Mutating a minibinder against Endonuclease V

The target is bacterial Endonuclease V: MKLQSLHPWYVSVEEAKALQTSLAPMVSHTNEITGNVGHIAGVDISPPNDEGTVRAAVVVLSYPGLQPEEVRLAEGKPGLPYIPGFLSFREVPVLIDALESLELTPDVIIADGQGLAHPRRFGIACHLGLITDVPAIGCAKSILRGRYDRLDSGAGSRAEMVDRGEVVGLALRTRTDVSPVYVSIGHKVDLDSAAEWVLACCKGRRLPETTRLAHQAAAGRLPSGRLSADEAGRKSKDSDDQARESIATQQGKFL

The starting binder, our first template, is: DKYSDRLDALEELQIYYYEIIQKSKDLKEKKAAAEGFYKNSKGYKNYVSEEKLEMYYKSLKRYVK

Backbone model:
């Protein structure tokens, strides 16, 4: 697919902060997902190998079937380490070639990270939404910004996350009695629609299929290219759930 | 907002340590900054697992050269 070229990616952290601040007003908080949604994308990168190389993955799932229909991979060396609040400057530069290689254009992107629930209201989901011009949703496993009081235990339950008097996201119970996920607007969605799309992408697990399958692809556990129904049905998915569930259970509340 | 101010301070310290790693020509100073970065990252422990903090610290060490 074609990507917007908005700014250079390999910048100082001070320049990255300035970019986040200047780009944040371009984010749409209005639901612009219309018509029939047929394709939902997830993205992820692997841990680096011994040479510092990561594998970036983009997975496009059918909707409502949630089966992988396209997987694109790229390799690269991230320009900075993980620094909370700067995930997009680490991950997006490596994802660009994989995104550009897509034959299917996704109708929605669900990113494993923040949208507006960010110090400058511009997390990786916002960044992906702007460069792709695709409705984008942040679905994070942990909080970067925002607090909530109480969240009921039942699947579908949600609570507003507030930072400096502003609602920045929802703590969302995707699975009864399991740690919530943290949903925020990326681009071209409202917060309630974002939560409903995350729920619609869950198959009885804490994390949506977009996140689970992007992680598997980045780990080299999915075939790449346009996928047949047989290839889509053979994915291995259970190991990631166990690791994430144990971590997230300890992180159900913030400060 | 006391919580948001604390998180801003944590971010400013992470940036401070990372800038030393980027700009210093002294490997000993870079290693000390990496340890400061790791210690400061524990201020996020209610949001990020210790396993993930260790992974991020291992990632950081590649930039301490």
């Amino acid at each position: 697919m074609k990507l917007q070229s908005l700014h250079p990616w390999y910048v100082s952290v001070e320049e990255a902060k300035a970019l986040q601040t200047s780009l944040a007003p371009m984010v749409s908080h209005t639901n612009e997902i219309t018509g029939n949604v047929g394709h939902i994308a997830g993205v992820d990168i692997s841990p680096p190998n011994d040479e510092g190389t990561v594998r970036a993955a983009v997975v496009v799932l059918s909707y409502p079937g949630l089966q992988p229909e396209e997987v694109r991979l790229a390799e690269g060396k991230p320009g900075l380490p993980y620094i909370p609040g700067f995930l997009s400057f680490r991950e997006v530069p490596v994802l660009i070639d994989a995104l550009e290689s897509l034959e299917l254009t996704p109708d929605v992107i669900i990113a494993d990270g923040q949208g507006l629930a960010h110090p400058r209201r511009f997390g990786i989901a916002c960044h992906l939404g702007l460069i792709t011009d695709v409705p984008a949703i942040g679905c994070a496993k942990s909080i970067l910004r925002g607090r909530y009081d109480r969240l009921d235990s039942g699947a579908g339950s949600r609570a507003e996350m507030v930072d400096r008097g502003e609602v920045v996201g929802l703590a969302l119970r995707t699975r009864t009695d399991v740690s919530p996920v943290y949903v925020s607007i990326g681009h071209k969605v409202d917060l309630d629609s974002a939560a409903e799309w995350v729920l619609a992408c869950c198959k009885g697990r804490r994390l949506p299929e977009t996140t689970r399958l992007a992680h598997q692809a980045a780990a080299g556990r999915l075939p790449s290219g346009r996928l047949s129904a047989d290839e889509a049905g053979r994915k291995s998915k259970d190991s990631d759930d166990q690791a994430r569930e144990s971590i997230a259970t300890q992180q159900g509340k913030f400060l | 907002d006391k919580y948001s101010d604390r998180l801003d301070a944590l971010e400013e310290l992470q940036i401070y340590y990372y800038e030393i790693i980027q700009k210093s020509k002294d490997l000993k100073e870079k290693k000390a900054a990496a340890e400061g970065f790791y210690k400061n990252s524990k201020g996020y422990k209610n949001y990020v697992s210790e396993e993930k903090l260790e992974m991020y610290y291992k990632s950081l060490k590649r930039y301490v050269k």

All structures and binding outcomes here are computational predictions, and none has been measured.

Problem: The binder's Y3 rests against target R147, while its E51 has no steady partner. What follows from Y to I at position 3 and E to D at position 51?

Solution: The mutant scores level with the template, which stays. I3 still meets R147 and D51 remains free, so position 3 seems not to need a ring.

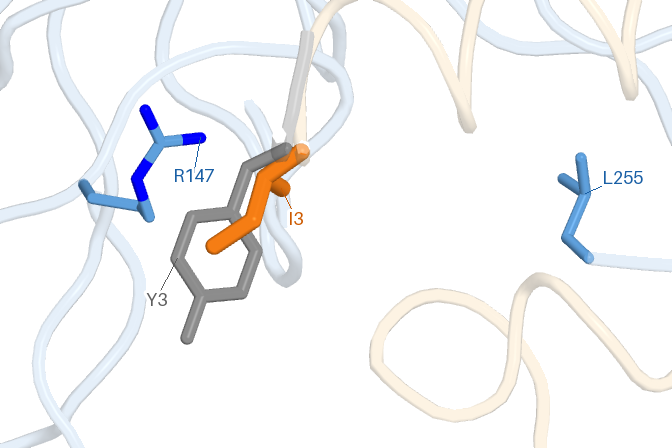
Y to I at position 3, with the old side chain gray, the new one orange, and target R147 and L255 blue. Only one of the repeated predictions is pictured each time, with dashes for its possible hydrogen bonds; a bond that most other predictions lack is treated as absent in the text.

Problem: Binder D8 forms salt bridges with target R145 and R164. Binder R62 hydrogen-bonds to the target's D50 backbone and touches G52. What about D to E at position 8 with R to N at position 62?

Solution: The predicted effect is strongly negative. E8 keeps the bridges, but N62 only grazes the target, the binder shifts, and its D1 and S4 lose hydrogen bonds to R164. Either mutation could be responsible.

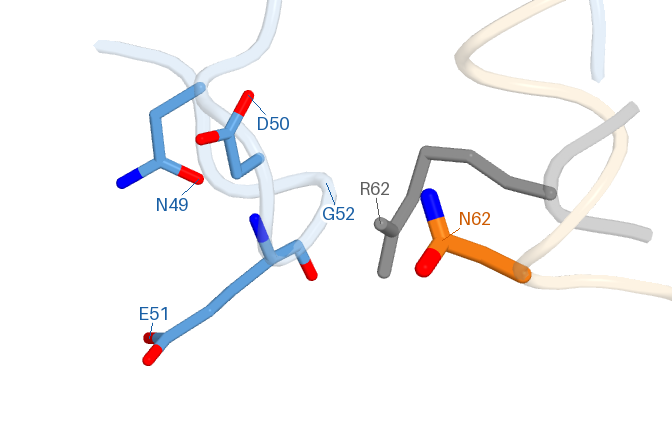
R to N at position 62, beside target N49, D50, E51 and G52.

Problem: Next to R62 and its bond to target D50, binder Y63 lies against target G79, L80 and P81, hydrogen-bonding to the P78 and L80 backbone. How do R to F at position 62 and Y to P at position 63 fare?

Solution: This mutant scores below the template. Neither new residue holds a contact, and the binder moves. Lost contacts are a likely cause, and proline may also disturb the helix.

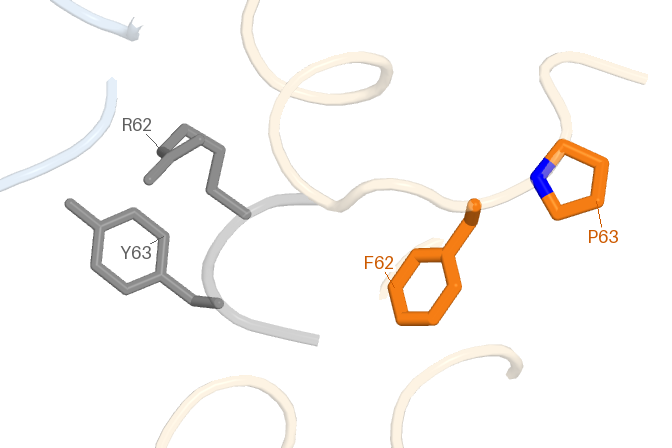
R to F at position 62 and Y to P at position 63, with the old binder overlaid on the new pose.

Problem: Binder D1 bonds to the target's R164 backbone, near the like-charged D163. Binder Y47 touches target I143 and bonds through its backbone to S142. What comes of D to G at position 1 and Y to F at position 47?

Solution: The pair scores far below the template. F47 keeps I143 but loses the S142 bond, and G1 only brushes R164. The missing hydrogen bonds may matter, though their effects cannot be separated.

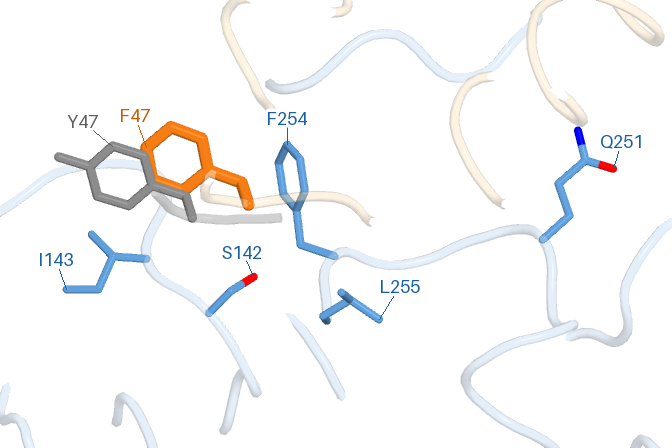
Y to F at position 47, near target S142 and I143.

Problem: Binder S59 lightly contacts target P81, Y82 and R90. Does S to N at position 59 matter?

Solution: The predicted effect is neutral, and the template stands. N59 gains a hydrogen bond to R90, which perhaps only repays the cost of shedding water.

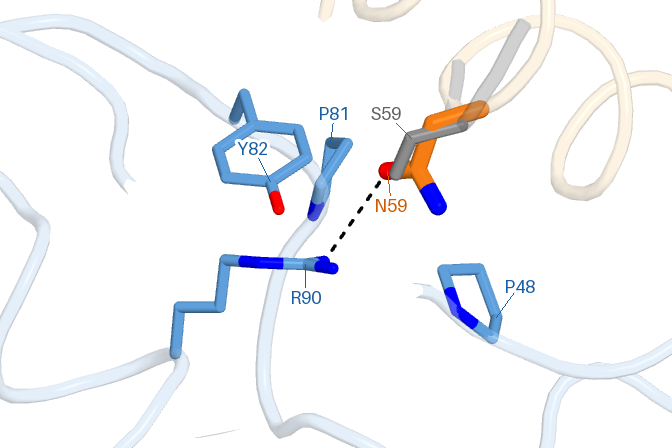
S to N at position 59, among target P48, P81, Y82 and R90.

Problem: Binder D5 pairs with target R164, and binder D8 with both R145 and R164. What happens with D to Q at position 5 and D to Y at position 8?

Solution: The mutant falls far below the template. Q5 loses contact and the pose changes, although Y8 touches target P119, R145 and R164 and hydrogen-bonds to the last. These arginines probably prefer acidic partners.

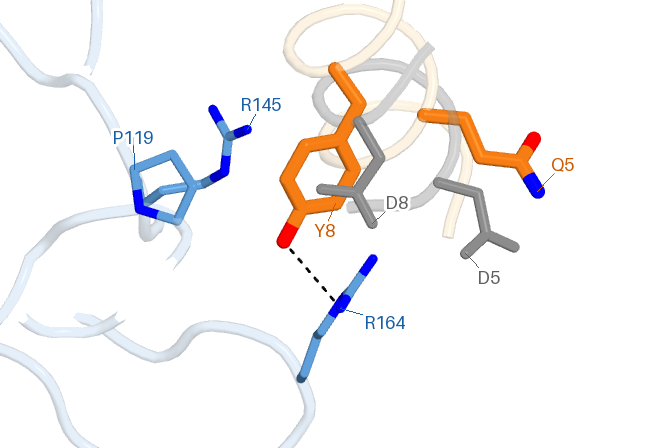
D to Q at position 5 and D to Y at position 8, with target P119, R145 and R164.

Problem: Binder E51 makes no lasting target contact. What does E to F at position 51 do?

Solution: It scores about the same and is not kept. The ring finds no partner either, suggesting that this position contributes little.

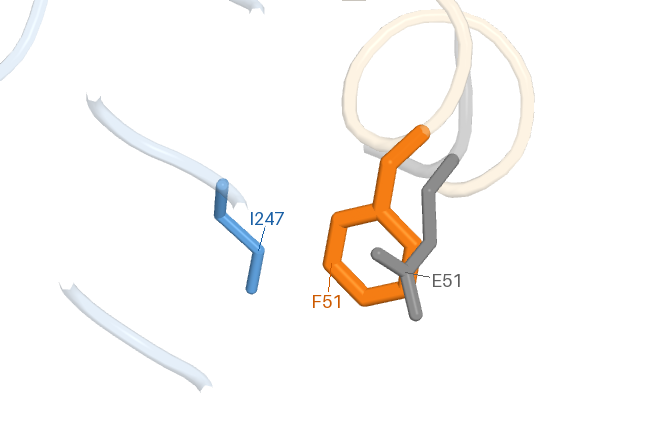
E to F at position 51, near target I247.

Problem: Binder E19, in the first helix, sits near the like-charged target E14, while binder Y63 bonds to the target's P78 to P81 loop. How do E to N at position 19 and Y to F at position 63 compare?

Solution: The mutant scores above the template and replaces it. N19 hydrogen-bonds to E14, and F63 keeps its packing against G79, L80 and P81 without tyrosine's hydrogen bonds. Relief of charge repulsion is plausible, but neither mutation is tested alone.

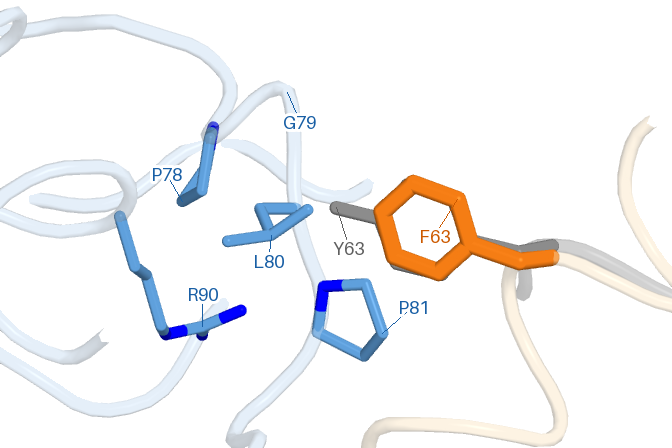
Y to F at position 63, beside target P78, G79, L80 and P81.

Problem: In this template, binder K52 has no steady partner. What is the effect of K to E at position 52?

Solution: Essentially none is predicted, so K52 stays. E52 hydrogen-bonds to target S142 and the G252 backbone, but these new contacts bring no evident benefit.

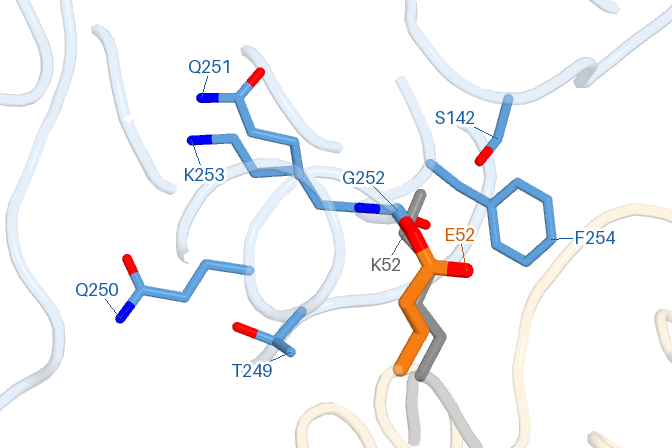
K to E at position 52, near target S142, Q251 and G252.

Problem: Binder M55 lacks a stable contact, and F63 lies on target G79, L80 and P81. What about M to L at position 55 with F to W at position 63?

Solution: The predicted effect is negative. L55 reaches target P47, and W63 adds target P78 to its neighbors. The contacts do not explain the decline.

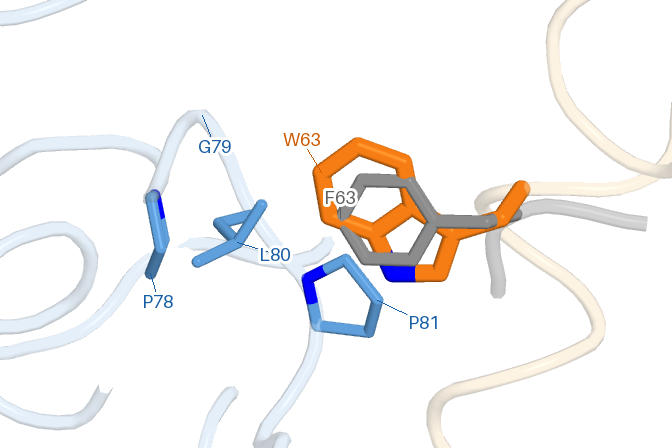
F to W at position 63, with target P78 through P81.

Problem: Binder N19 bonds to target E14, while binder M55 is unengaged. What follows from N to F at position 19 and M to E at position 55?

Solution: The mutant roughly ties with the template and is set aside. Neither new residue holds a contact. The E14 bond looks dispensable, so avoiding a negative charge at position 19 may matter more.

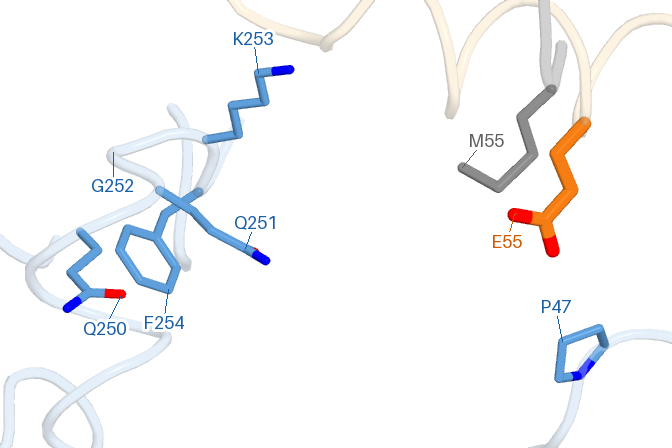
M to E at position 55, near target P47 and Q250 through F254.

Problem: Binder I15 nestles against target V13 and F86, and binder F63 against the G79 to P81 stretch. How do I to V at position 15 and F to G at position 63 fare?

Solution: They score far below the template. V15 keeps its partners, but G63 loses the loop and the binder shifts. The missing ring is the likelier cause, though valine may contribute.

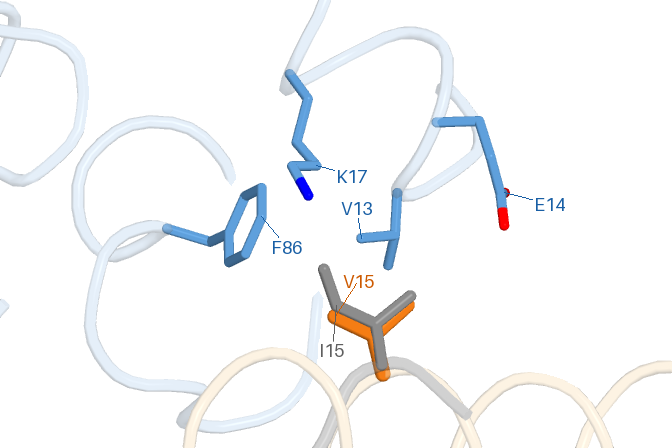
I to V at position 15, among target V13, E14, K17 and F86.

Problem: Binder F63 covers target G79, L80 and P81. What does F to E at position 63 do alone?

Solution: The predicted effect is large and negative. E63 makes no steady contact, the pose moves, and binder L60 loses target P81. This nonpolar patch apparently suits a ring much better than a charge.

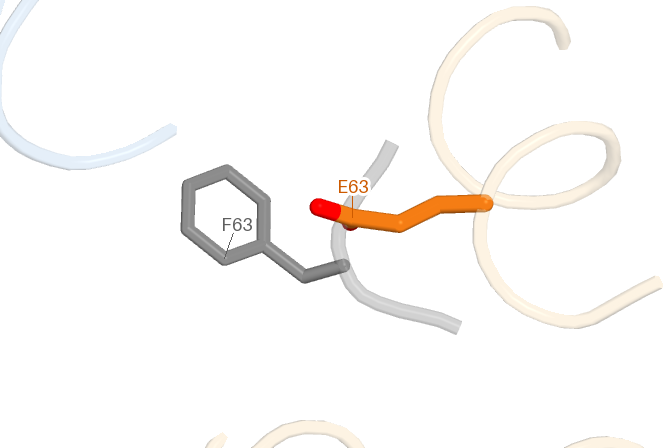
F to E at position 63, with the old binder overlaid on the new pose.

Problem: Binder Y3 leans on target R147, and binder D26 sits in a loop without a target partner. What comes of Y to V at position 3 and D to S at position 26?

Solution: The predicted effect is positive, and this becomes the template. V3 keeps R147, S26 stays free, and binder D1 regains its bond to the target's R164 backbone. Since the earlier mutant with isoleucine at position 3 is neutral, ring removal alone is a doubtful explanation, and credit remains unassigned.

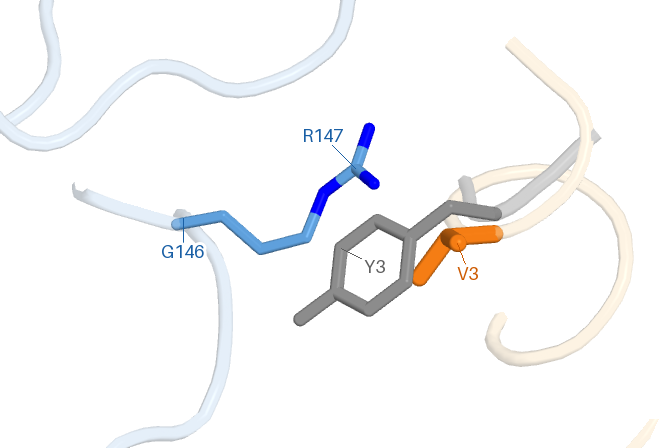
Y to V at position 3, beside target G146 and R147.

Problem: Binder N40, in the second helix, has no steady target contact. Does N to K at position 40 change anything?

Solution: It scores above the template and is carried forward. K40 also lacks a partner, but binder Q14 now touches target I83 and bonds to the Y82 backbone, and binder Y18 bonds to the G79 backbone. Meanwhile, binder Y18 and F37 release I83, and S4 loses its bond to target R164. The benefit is presumably indirect.

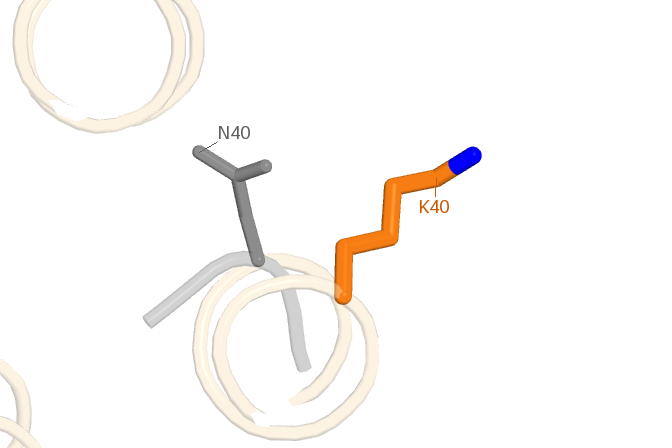
N to K at position 40, with the old binder overlaid on the new pose.

Problem: Binder S49 is a loop residue with no lasting target contact. What about S to D at position 49?

Solution: The mutant scores alongside the template, which is retained. D49 also stays unengaged, probably leaving the interface much as it is.

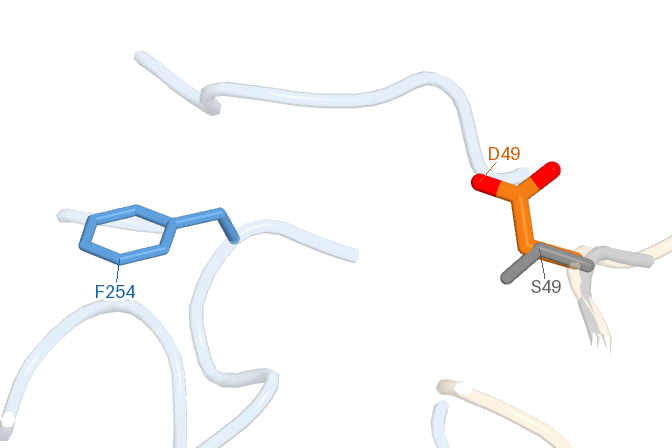
S to D at position 49, near target F254.

The best design carries V3, N19, S26, K40 and F63, and scores far above the start, with a confidently predicted interface: DKVSDRLDALEELQIYYYNIIQKSKSLKEKKAAAEGFYKKSKGYKNYVSEEKLEMYYKSLKRFVK

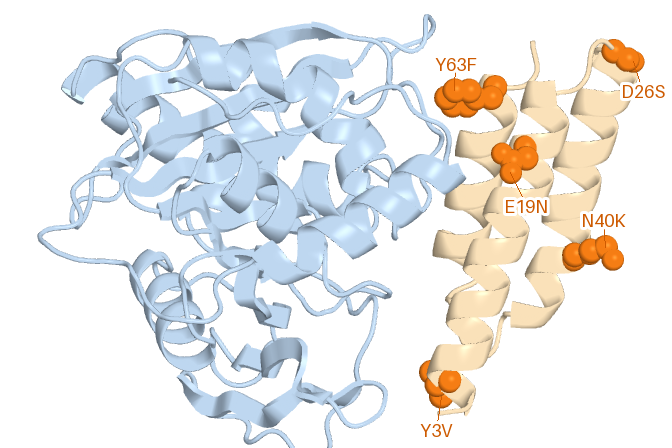
The final complex, with the target pale blue, the binder pale orange, and mutated side chains as orange spheres.

The predictions favor a first helix that meets the target's basic residues with acids: D5 and D8 for R164 and R145, E11 for R120, and E12 for K17. Farther along, binder I15 and Y18 supply nonpolar packing around target V13, F86, L80 and P81, while binder Q14 and Y18 bond to the target backbone. Several of these roles rest on modelled contacts alone. A small branched residue suffices at position 3, a neutral one suits position 19, and lysine is favored over asparagine at position 40.

In the third helix, the predictions favor R62 against the target backbone around D50, and phenylalanine at position 63 against G79, L80 and P81. They disfavor glutamate at 63, and mutants with glycine, proline or tryptophan there also lose ground. Paired mutations likewise caution against replacing D5, D8 or R62, or D1 together with Y47. Extra contacts alone are no guarantee of better predicted binding.